# A minibinder against a DUF433 protein, side chain by side chain

We start with a helical minibinder of 88 residues that lays its third and fourth helices against a DUF433 domain-containing protein from Actinomycetota. Every structure and every effect on binding here is computed by a predictive model, not measured.

Target sequence: MESHAAAEGITERALLERLVSEGLDTICHPGIVYRDGPTGRRAALAVGPDVWEVISALRYTTGNDEERVAALAEQFGLHPRHIRSAIDFAAAHREDIDTQVAANDAAAEEARRRVEQRSDLMAS

Starting binder: SRTLREFLSIAKNSTDMTSDEAQEFVDELVEAVRELMKIYGPNLQNIVLKLLEIKSMLAEAGDDRERISQLRHRVAYYVKILIRIIDP

Predicted starting complex, target first:
Amino acid sequence: MESHAAAEGITERALLERLVSEGLDTICHPGIVYRDGPTGRRAALAVGPDVWEVISALRYTTGNDEERVAALAEQFGLHPRHIRSAIDFAAAHREDIDTQVAANDAAAEEARRRVEQRSDLMAS
Amino acid sequence: SRTLREFLSIAKNSTDMTSDEAQEFVDELVEAVRELMKIYGPNLQNIVLKLLEIKSMLAEAGDDRERISQLRHRVAYYVKILIRIIDP
Repeated sequence: MESHAAAEGITERALLERLVSEGLDTICHPGIVYRDGPTGRRAALAVGPDVWEVISALRYTTGNDEERVAALAEQFGLHPRHIRSAIDFAAAHREDIDTQVAANDAAAEEARRRVEQRSDLMAS
Repeated sequence: SRTLREFLSIAKNSTDMTSDEAQEFVDELVEAVRELMKIYGPNLQNIVLKLLEIKSMLAEAGDDRERISQLRHRVAYYVKILIRIIDP
């Protein structure tokens, strides 16, 4: 524990508090884990994508709740129960998940804006 | 070179892809995204980082075919995002 806390530049107390909080989240939401990665530490399906990725994709589905879950299950190659677990987690952790989705939206929008600006210049 | 729709088709439909083949496929996609970054700027870097994370998970999966399939579907998701950005 001590060497891991030092490697992350945090106190042992802060690492313990994070591990307890994450542990409680994973107990309350079977199938959810926390992963470190290049884009930061975040909640993810143990078998698949990050929770925020499922929620982002949910926005482009149509139909009733069951149809939308089935579409995501097909899209991610997962049993529908895992999609429901991600949605349940997101409902309990709205602010964090919404922030992660918004950050991705902002990056995508800026990429599109650059394309439009380049295209407009080349058209003249 | 492959279009994004070709990448999507391969990611969704290549049910027998080995871990090594999937890792090579991801490398090819990363190269394609890096070329797109020359046009679209650095905002696509997060997708590159996610694809590299998936490659690492593919390496850990070994010959676990279900895990490879799940990871391949995640790649397909990112290709769909790229298509939405480039060809809305």

The binder's fourth helix runs past the target's V47, P49, E53, F76 and L78. Its third helix faces the target's R35, P38 and D50, while Y40, on its second helix, rests on target A111 and V115. Each step mutates the binder and is compared with the reference, meaning the best design so far.

## The fourth helix and a connecting loop

Our first step is Y to I at position 77, where the tyrosine lies against target E53 and F76. If this mutation were made, binding would probably be severely compromised. The model cannot place the variant with confidence. A short, branched isoleucine presumably fails to cover the surface that a flat ring reaches.

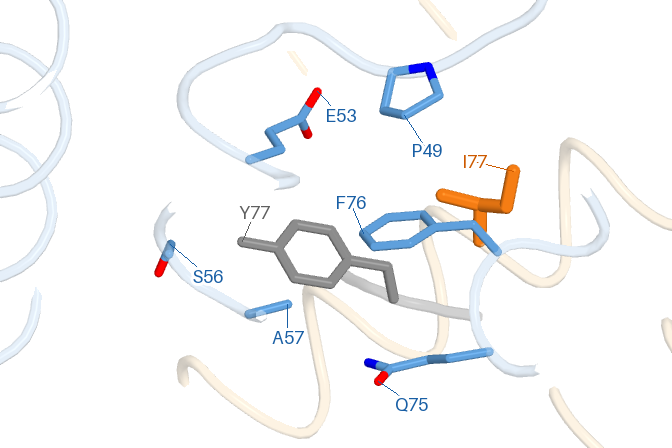
Y to I at position 77 near target E53 and F76, with the old side chain gray, the new one orange and target residues blue. The close-ups each come from a single predicted structure, whose polar contacts are dashed; the text follows the consensus of the predictions, so the two can differ.

Next is G to Y at position 41, a loop glycine that just grazes target R114. With this mutation, the complex is predicted to form far less readily. No reliable pose emerges. Glycine allows backbone angles that other residues resist, so tyrosine may strain the loop, or it may simply lack room.

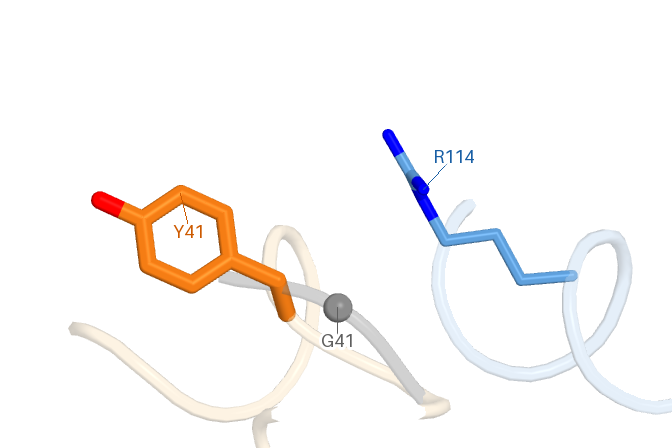
G to Y at position 41, laid onto the reference pose beside target R114.

On the fourth helix, we try Y to T at position 78, whose tyrosine hydrogen-bonds to target E53. The change leaves predicted affinity about the same, and we keep the tyrosine. Threonine makes no lasting contact, but other binder residues adjust: K50 forms a salt bridge with target E53, Y77 shifts from target E53 to A57, and I39 meets target R118. These contacts may offset the loss.

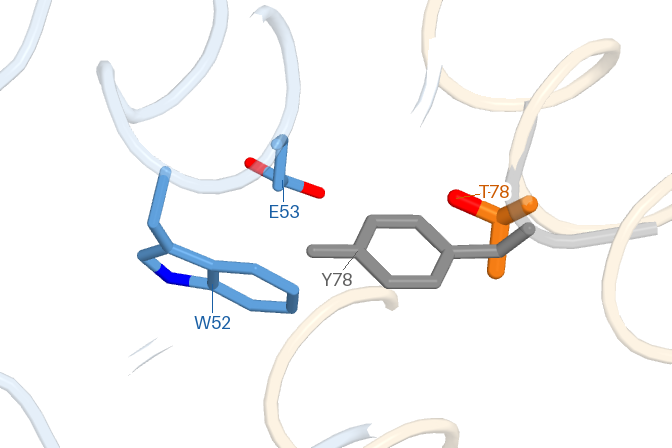
Y to T at position 78, with target W52 and E53.

Now take R to K at position 74. The arginine rests on target G48 and P49, near the similarly charged target R35. Per the model, binding moves sharply downward. The variant has no dependable placement. Since lysine keeps the positive charge, arginine's reach or its broad, flat tip probably matters.

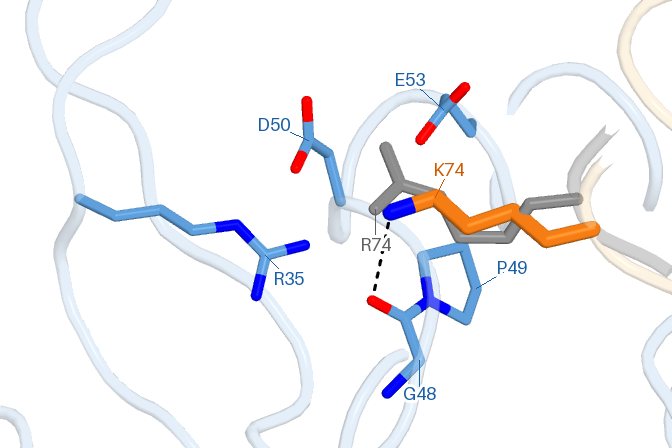
R to K at position 74, with target R35, G48, P49 and D50.

One turn earlier comes Q to K at position 70, where glutamine touches target L78. If this mutation is made, binding is likely to be poorer. The pose becomes uncertain, so we can only infer that a charge is unwelcome beside that leucine.

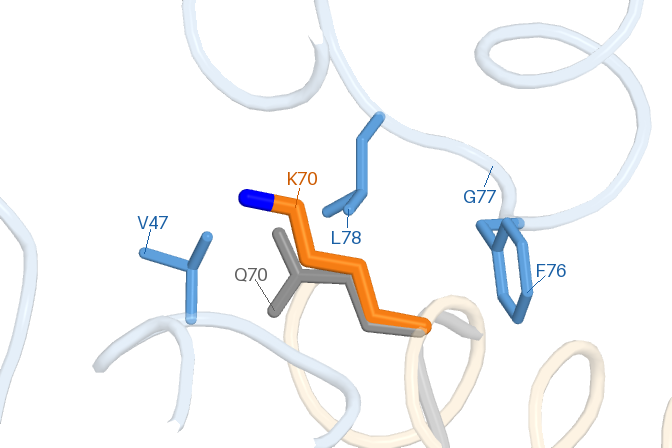
Q to K at position 70, laid onto the reference pose near target V47 and L78.

The next step pairs R to S at position 67 with Q to D at position 70. The arginine hydrogen-bonds to the backbone of target V47, and the glutamine meets target L78. This variant's predicted grip is much looser than before. The model settles on no clear arrangement. Losing the hydrogen bond and placing a charge by a nonpolar patch could each hurt, and we cannot separate them. The starting design remains our reference.

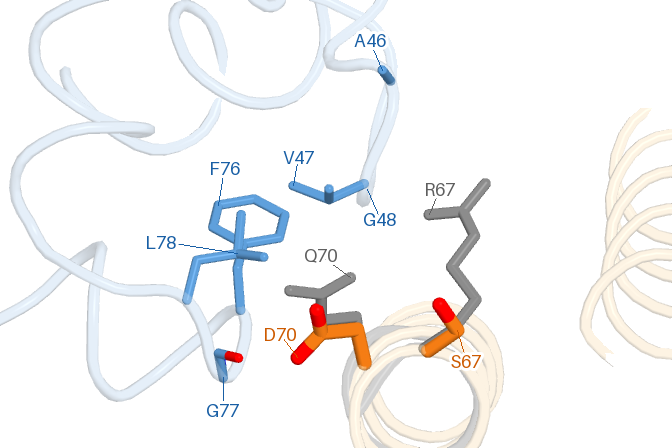
R to S at position 67 and Q to D at position 70, with target V47 and L78.

## The surface between target E53 and F76

Consider Y to F at position 77, which removes the hydroxyl from the ring lying on target E53 and F76. Were this mutation made, binding would probably be greatly improved. Phenylalanine keeps both contacts and adds target W52, S56 and A57. Binder R74 leaves target G48, forms a salt bridge with target D50 and leans on target E53, while binder Y78 reaches target W52. Burying a hydroxyl without a partner is costly, so the plain ring plausibly seats better. This variant becomes the reference.

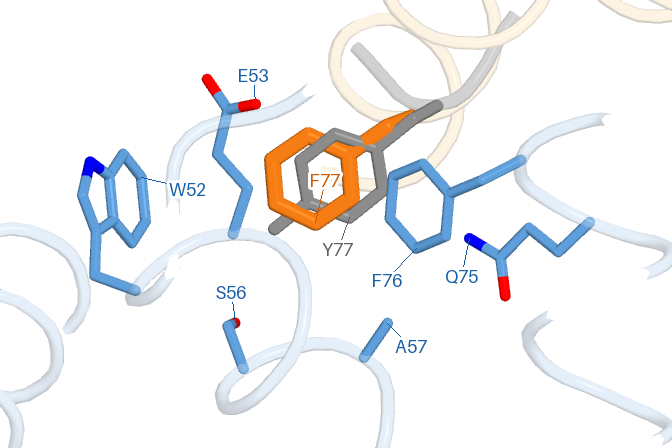
Y to F at position 77, with target W52, E53, S56, A57 and F76.

From there we try F to M at position 77, replacing the ring that touches target W52, E53, S56, A57 and F76. If the binder takes this mutation, the complex is expected to form much less readily. No trustworthy pose results. Methionine is nonpolar but flexible, which suggests, as isoleucine does, that shape matters along with hydrophobicity. We keep F77.

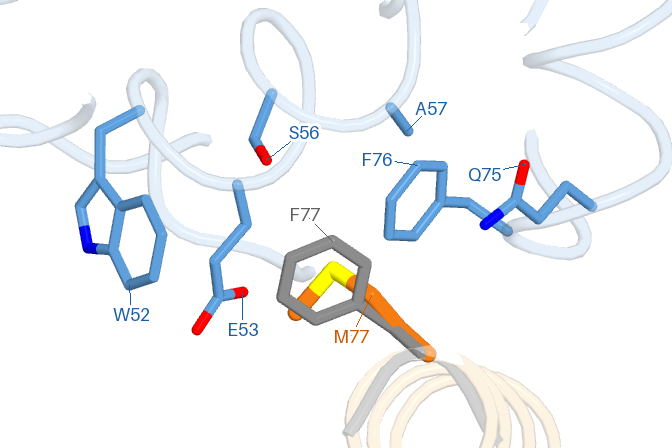
F to M at position 77, laid onto the reference pose among target W52, E53 and F76.

## The third helix and the target's P38 loop

On the third helix, we make E to Q at position 53. This is the binder's own E53, and it sits against target P38. The change strongly decreases predicted affinity. The variant cannot be placed reliably. The lost negative charge is a suspect, although the proline contact does not explain so large an effect.

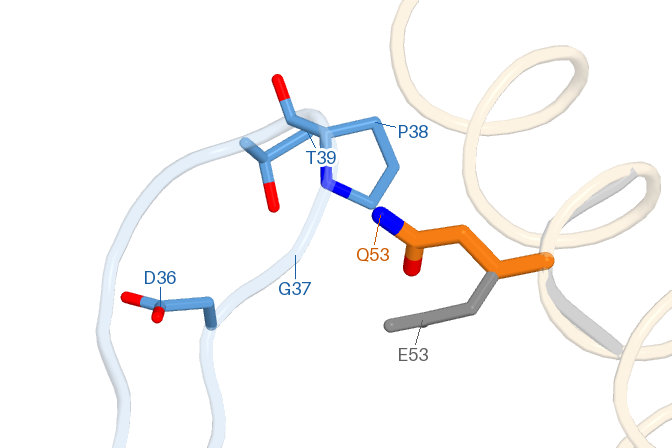
E to Q at binder position 53, laid onto the reference pose beside target D36 through T39.

Next comes L to F at position 49, whose leucine also rests on target P38. Modelled binding moves steeply downward from the reference. The ring touches target P38 and T39, but binder E53 loses its contact with that proline. The extra bulk may disturb how the helix meets the loop, so touching more need not mean fitting better.

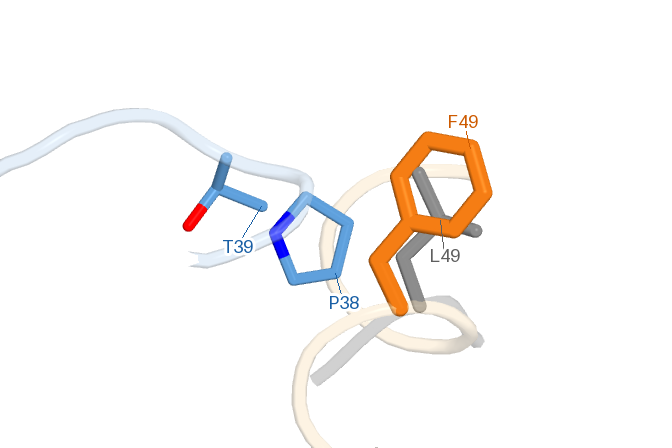
L to F at position 49, with target P38 and T39.

Next door is K to Y at position 50. The lysine touches target T39 and forms a salt bridge with target D50, close to the positive target R42. With this mutation, binding is likely to be better. Tyrosine lies against target P38, T39 and W52 and hydrogen-bonds to T39 and W52. Binder R67 also regains its bond to the backbone of target V47. The new fit, with less repulsion from target R42, apparently outweighs the lost salt bridge. We carry Y50 forward with F77.

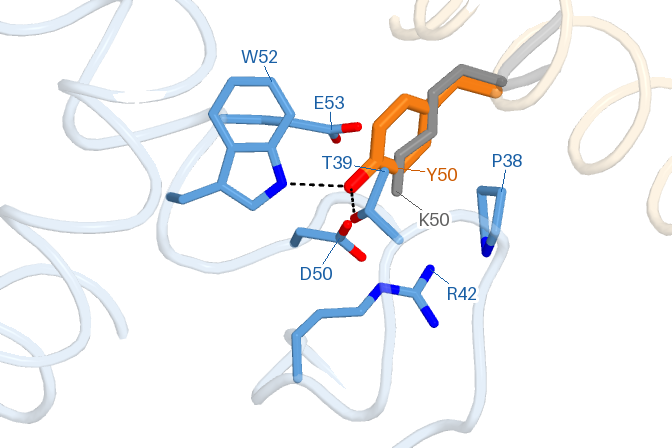
K to Y at position 50, with target P38, T39, R42, D50 and W52.

## The target's helices and the patch at V47 and L78

Now try F to R at position 77, where the ring sits among target W52, E53, S56, A57 and F76. The variant's computed grip is far looser than before. There is no convincing pose. Although target E53 offers an opposite charge, arginine probably pays too much to shed its water here and cannot reproduce the ring's packing.

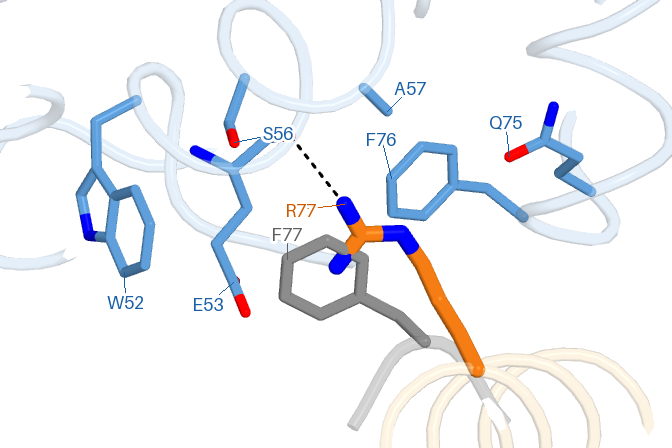
F to R at position 77, with target W52, E53, A57 and F76.

At the start of the third helix we make N to S at position 43, where asparagine touches target A107 and E110. Binding would probably be essentially untouched by this mutation. Serine keeps those contacts and hydrogen-bonds to the target backbone at A107 and A111. Such bonds may merely replace bonds to water. The reference keeps N43.

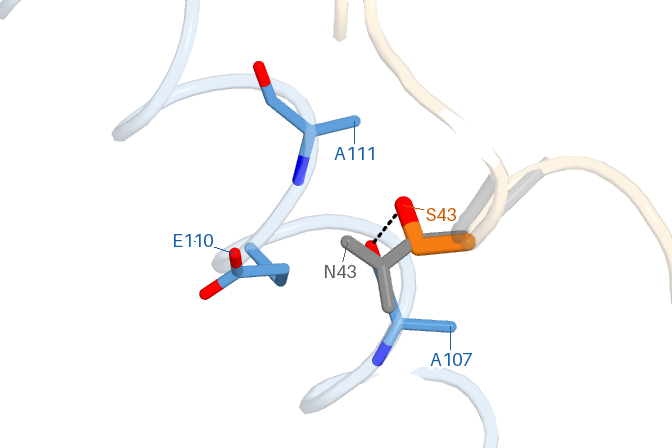
N to S at position 43, with target A107, E110 and A111.

We then combine Q to I at position 70 with K to I at position 80. The glutamine rests on target L78, and the lysine only brushes target Q75. With both mutations, the complex is predicted to form more readily. Binder I70 spans target V47 and L78, while I80 still hardly meets target Q75. Nonpolar packing at position 70 is a plausible reason, but neither mutation is tested alone. Both enter the reference.

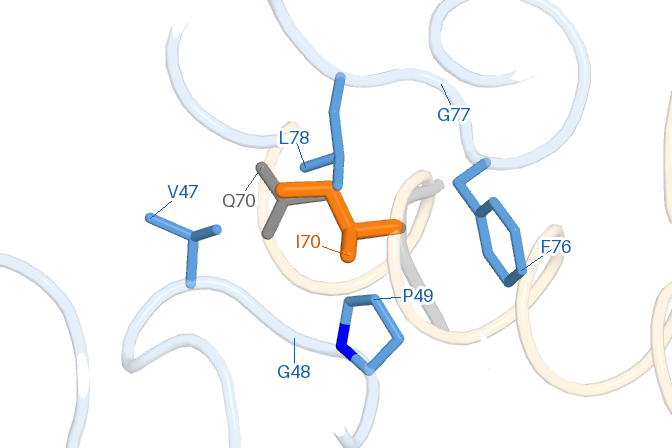
Q to I at position 70, with target V47, P49 and L78.

## Around target R35, R42 and A108

Another pair is E to Q at position 53 with I to F at position 85. In this reference, binder E53 forms a salt bridge with target R42, near the negative target D50, and binder I85 touches target A108. Together the changes decrease predicted affinity.

Glutamine hydrogen-bonds to the backbone of target D36 and rests on target P38. Phenylalanine covers target A108 and A111 and makes a backbone hydrogen bond with target R112. Binder Y50 gains a hydrogen bond to target R42, and binder R74 is no longer near that positive charge, but binder M57 leaves target R35. The lost salt bridge may outweigh the gains, in keeping with the earlier glutamine result, though the share due to F85 is unknown. Neither mutation is kept.

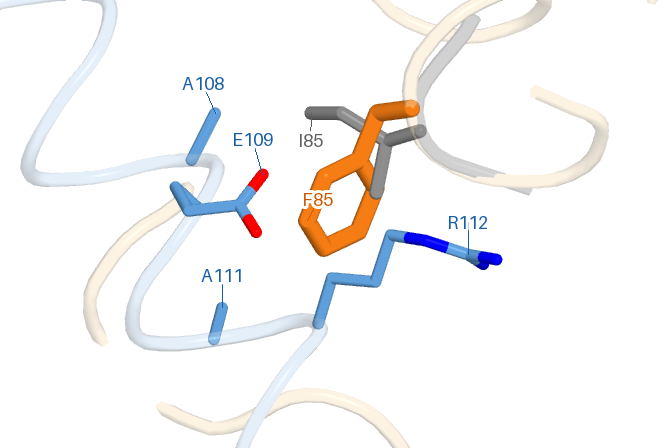
I to F at position 85, with target A108, A111 and R112.

What about E to F at position 53, putting a ring in place of the partner of target R42? Per the model, binding moves downward. The ring meets target P38, while binder L49 loses that proline and binder M57 loses target R35. New contacts from binder N46 to target T39 and binder R74 to target P49 seem not to compensate. Every replacement tried here removes the negative charge, which suggests that it matters.

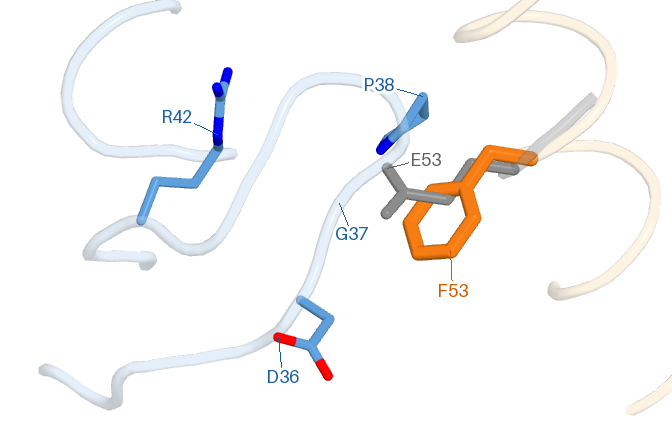
E to F at binder position 53, with target D36, G37, P38 and R42.

One turn along is M to Q at position 57, where methionine lies against target R35. The predicted grip is about as tight as before. Glutamine only skims that arginine, and binder Y50 gains a hydrogen bond to target R42. Perhaps the methionine contributes little, or the new bond makes up for it. The reference keeps M57.

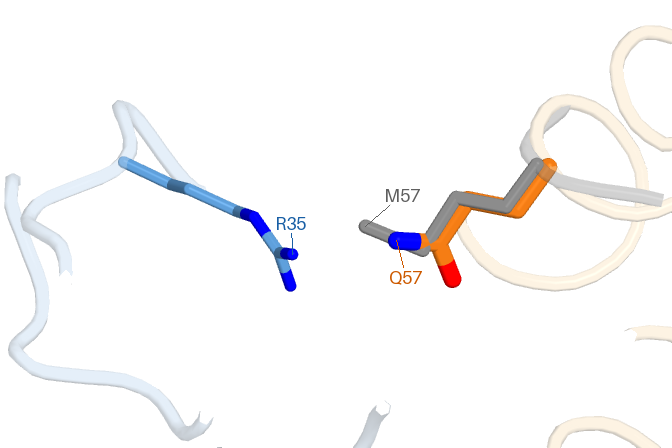
M to Q at position 57, with target R35.

## The interface as a whole

The best design of the series carries K to Y at position 50, Q to I at position 70, Y to F at position 77 and K to I at position 80. Its interface is modelled with confidence, and its predicted binding is far better than that of the starting design.

Final binder: SRTLREFLSIAKNSTDMTSDEAQEFVDELVEAVRELMKIYGPNLQNIVLYLLEIKSMLAEAGDDRERISILRHRVAFYVIILIRIIDP

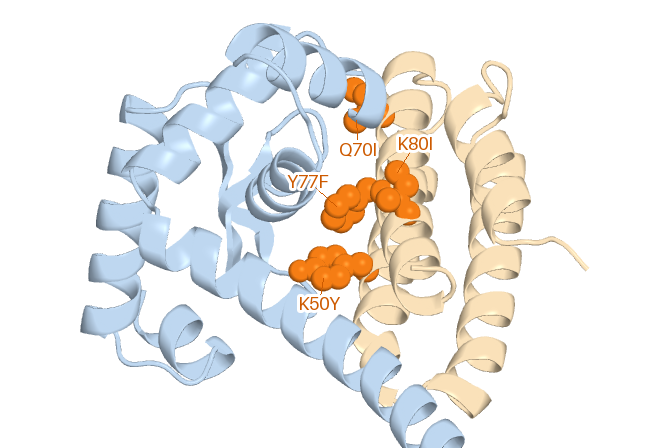
The whole final complex, with the target pale blue, the binder pale orange and the side chains that differ from the start as orange spheres.

So what does this target want? On the binder's fourth helix, the predictions favor phenylalanine at position 77, between target W52 and F76. Tyrosine, isoleucine, methionine and arginine all fare much worse there. They favor arginine over lysine at position 74, by target D50 and E53. Beside target V47 and L78, they favor keeping binder R67 and placing isoleucine, not a charge, at position 70 together with I80, although much of that evidence comes from paired mutations.

On the third helix, the predictions favor a tyrosine at position 50 that both packs and hydrogen-bonds, a negative charge at position 53 facing target R42, and leucine over a bulkier ring at position 49. They also favor leaving the loop glycine at position 41 in place. Binder positions 43, 57 and 78 tolerate the polar replacements tried. The main things to avoid are extra bulk at positions 41 and 49, charge against the target's nonpolar patches, and the loss of the charge at position 53.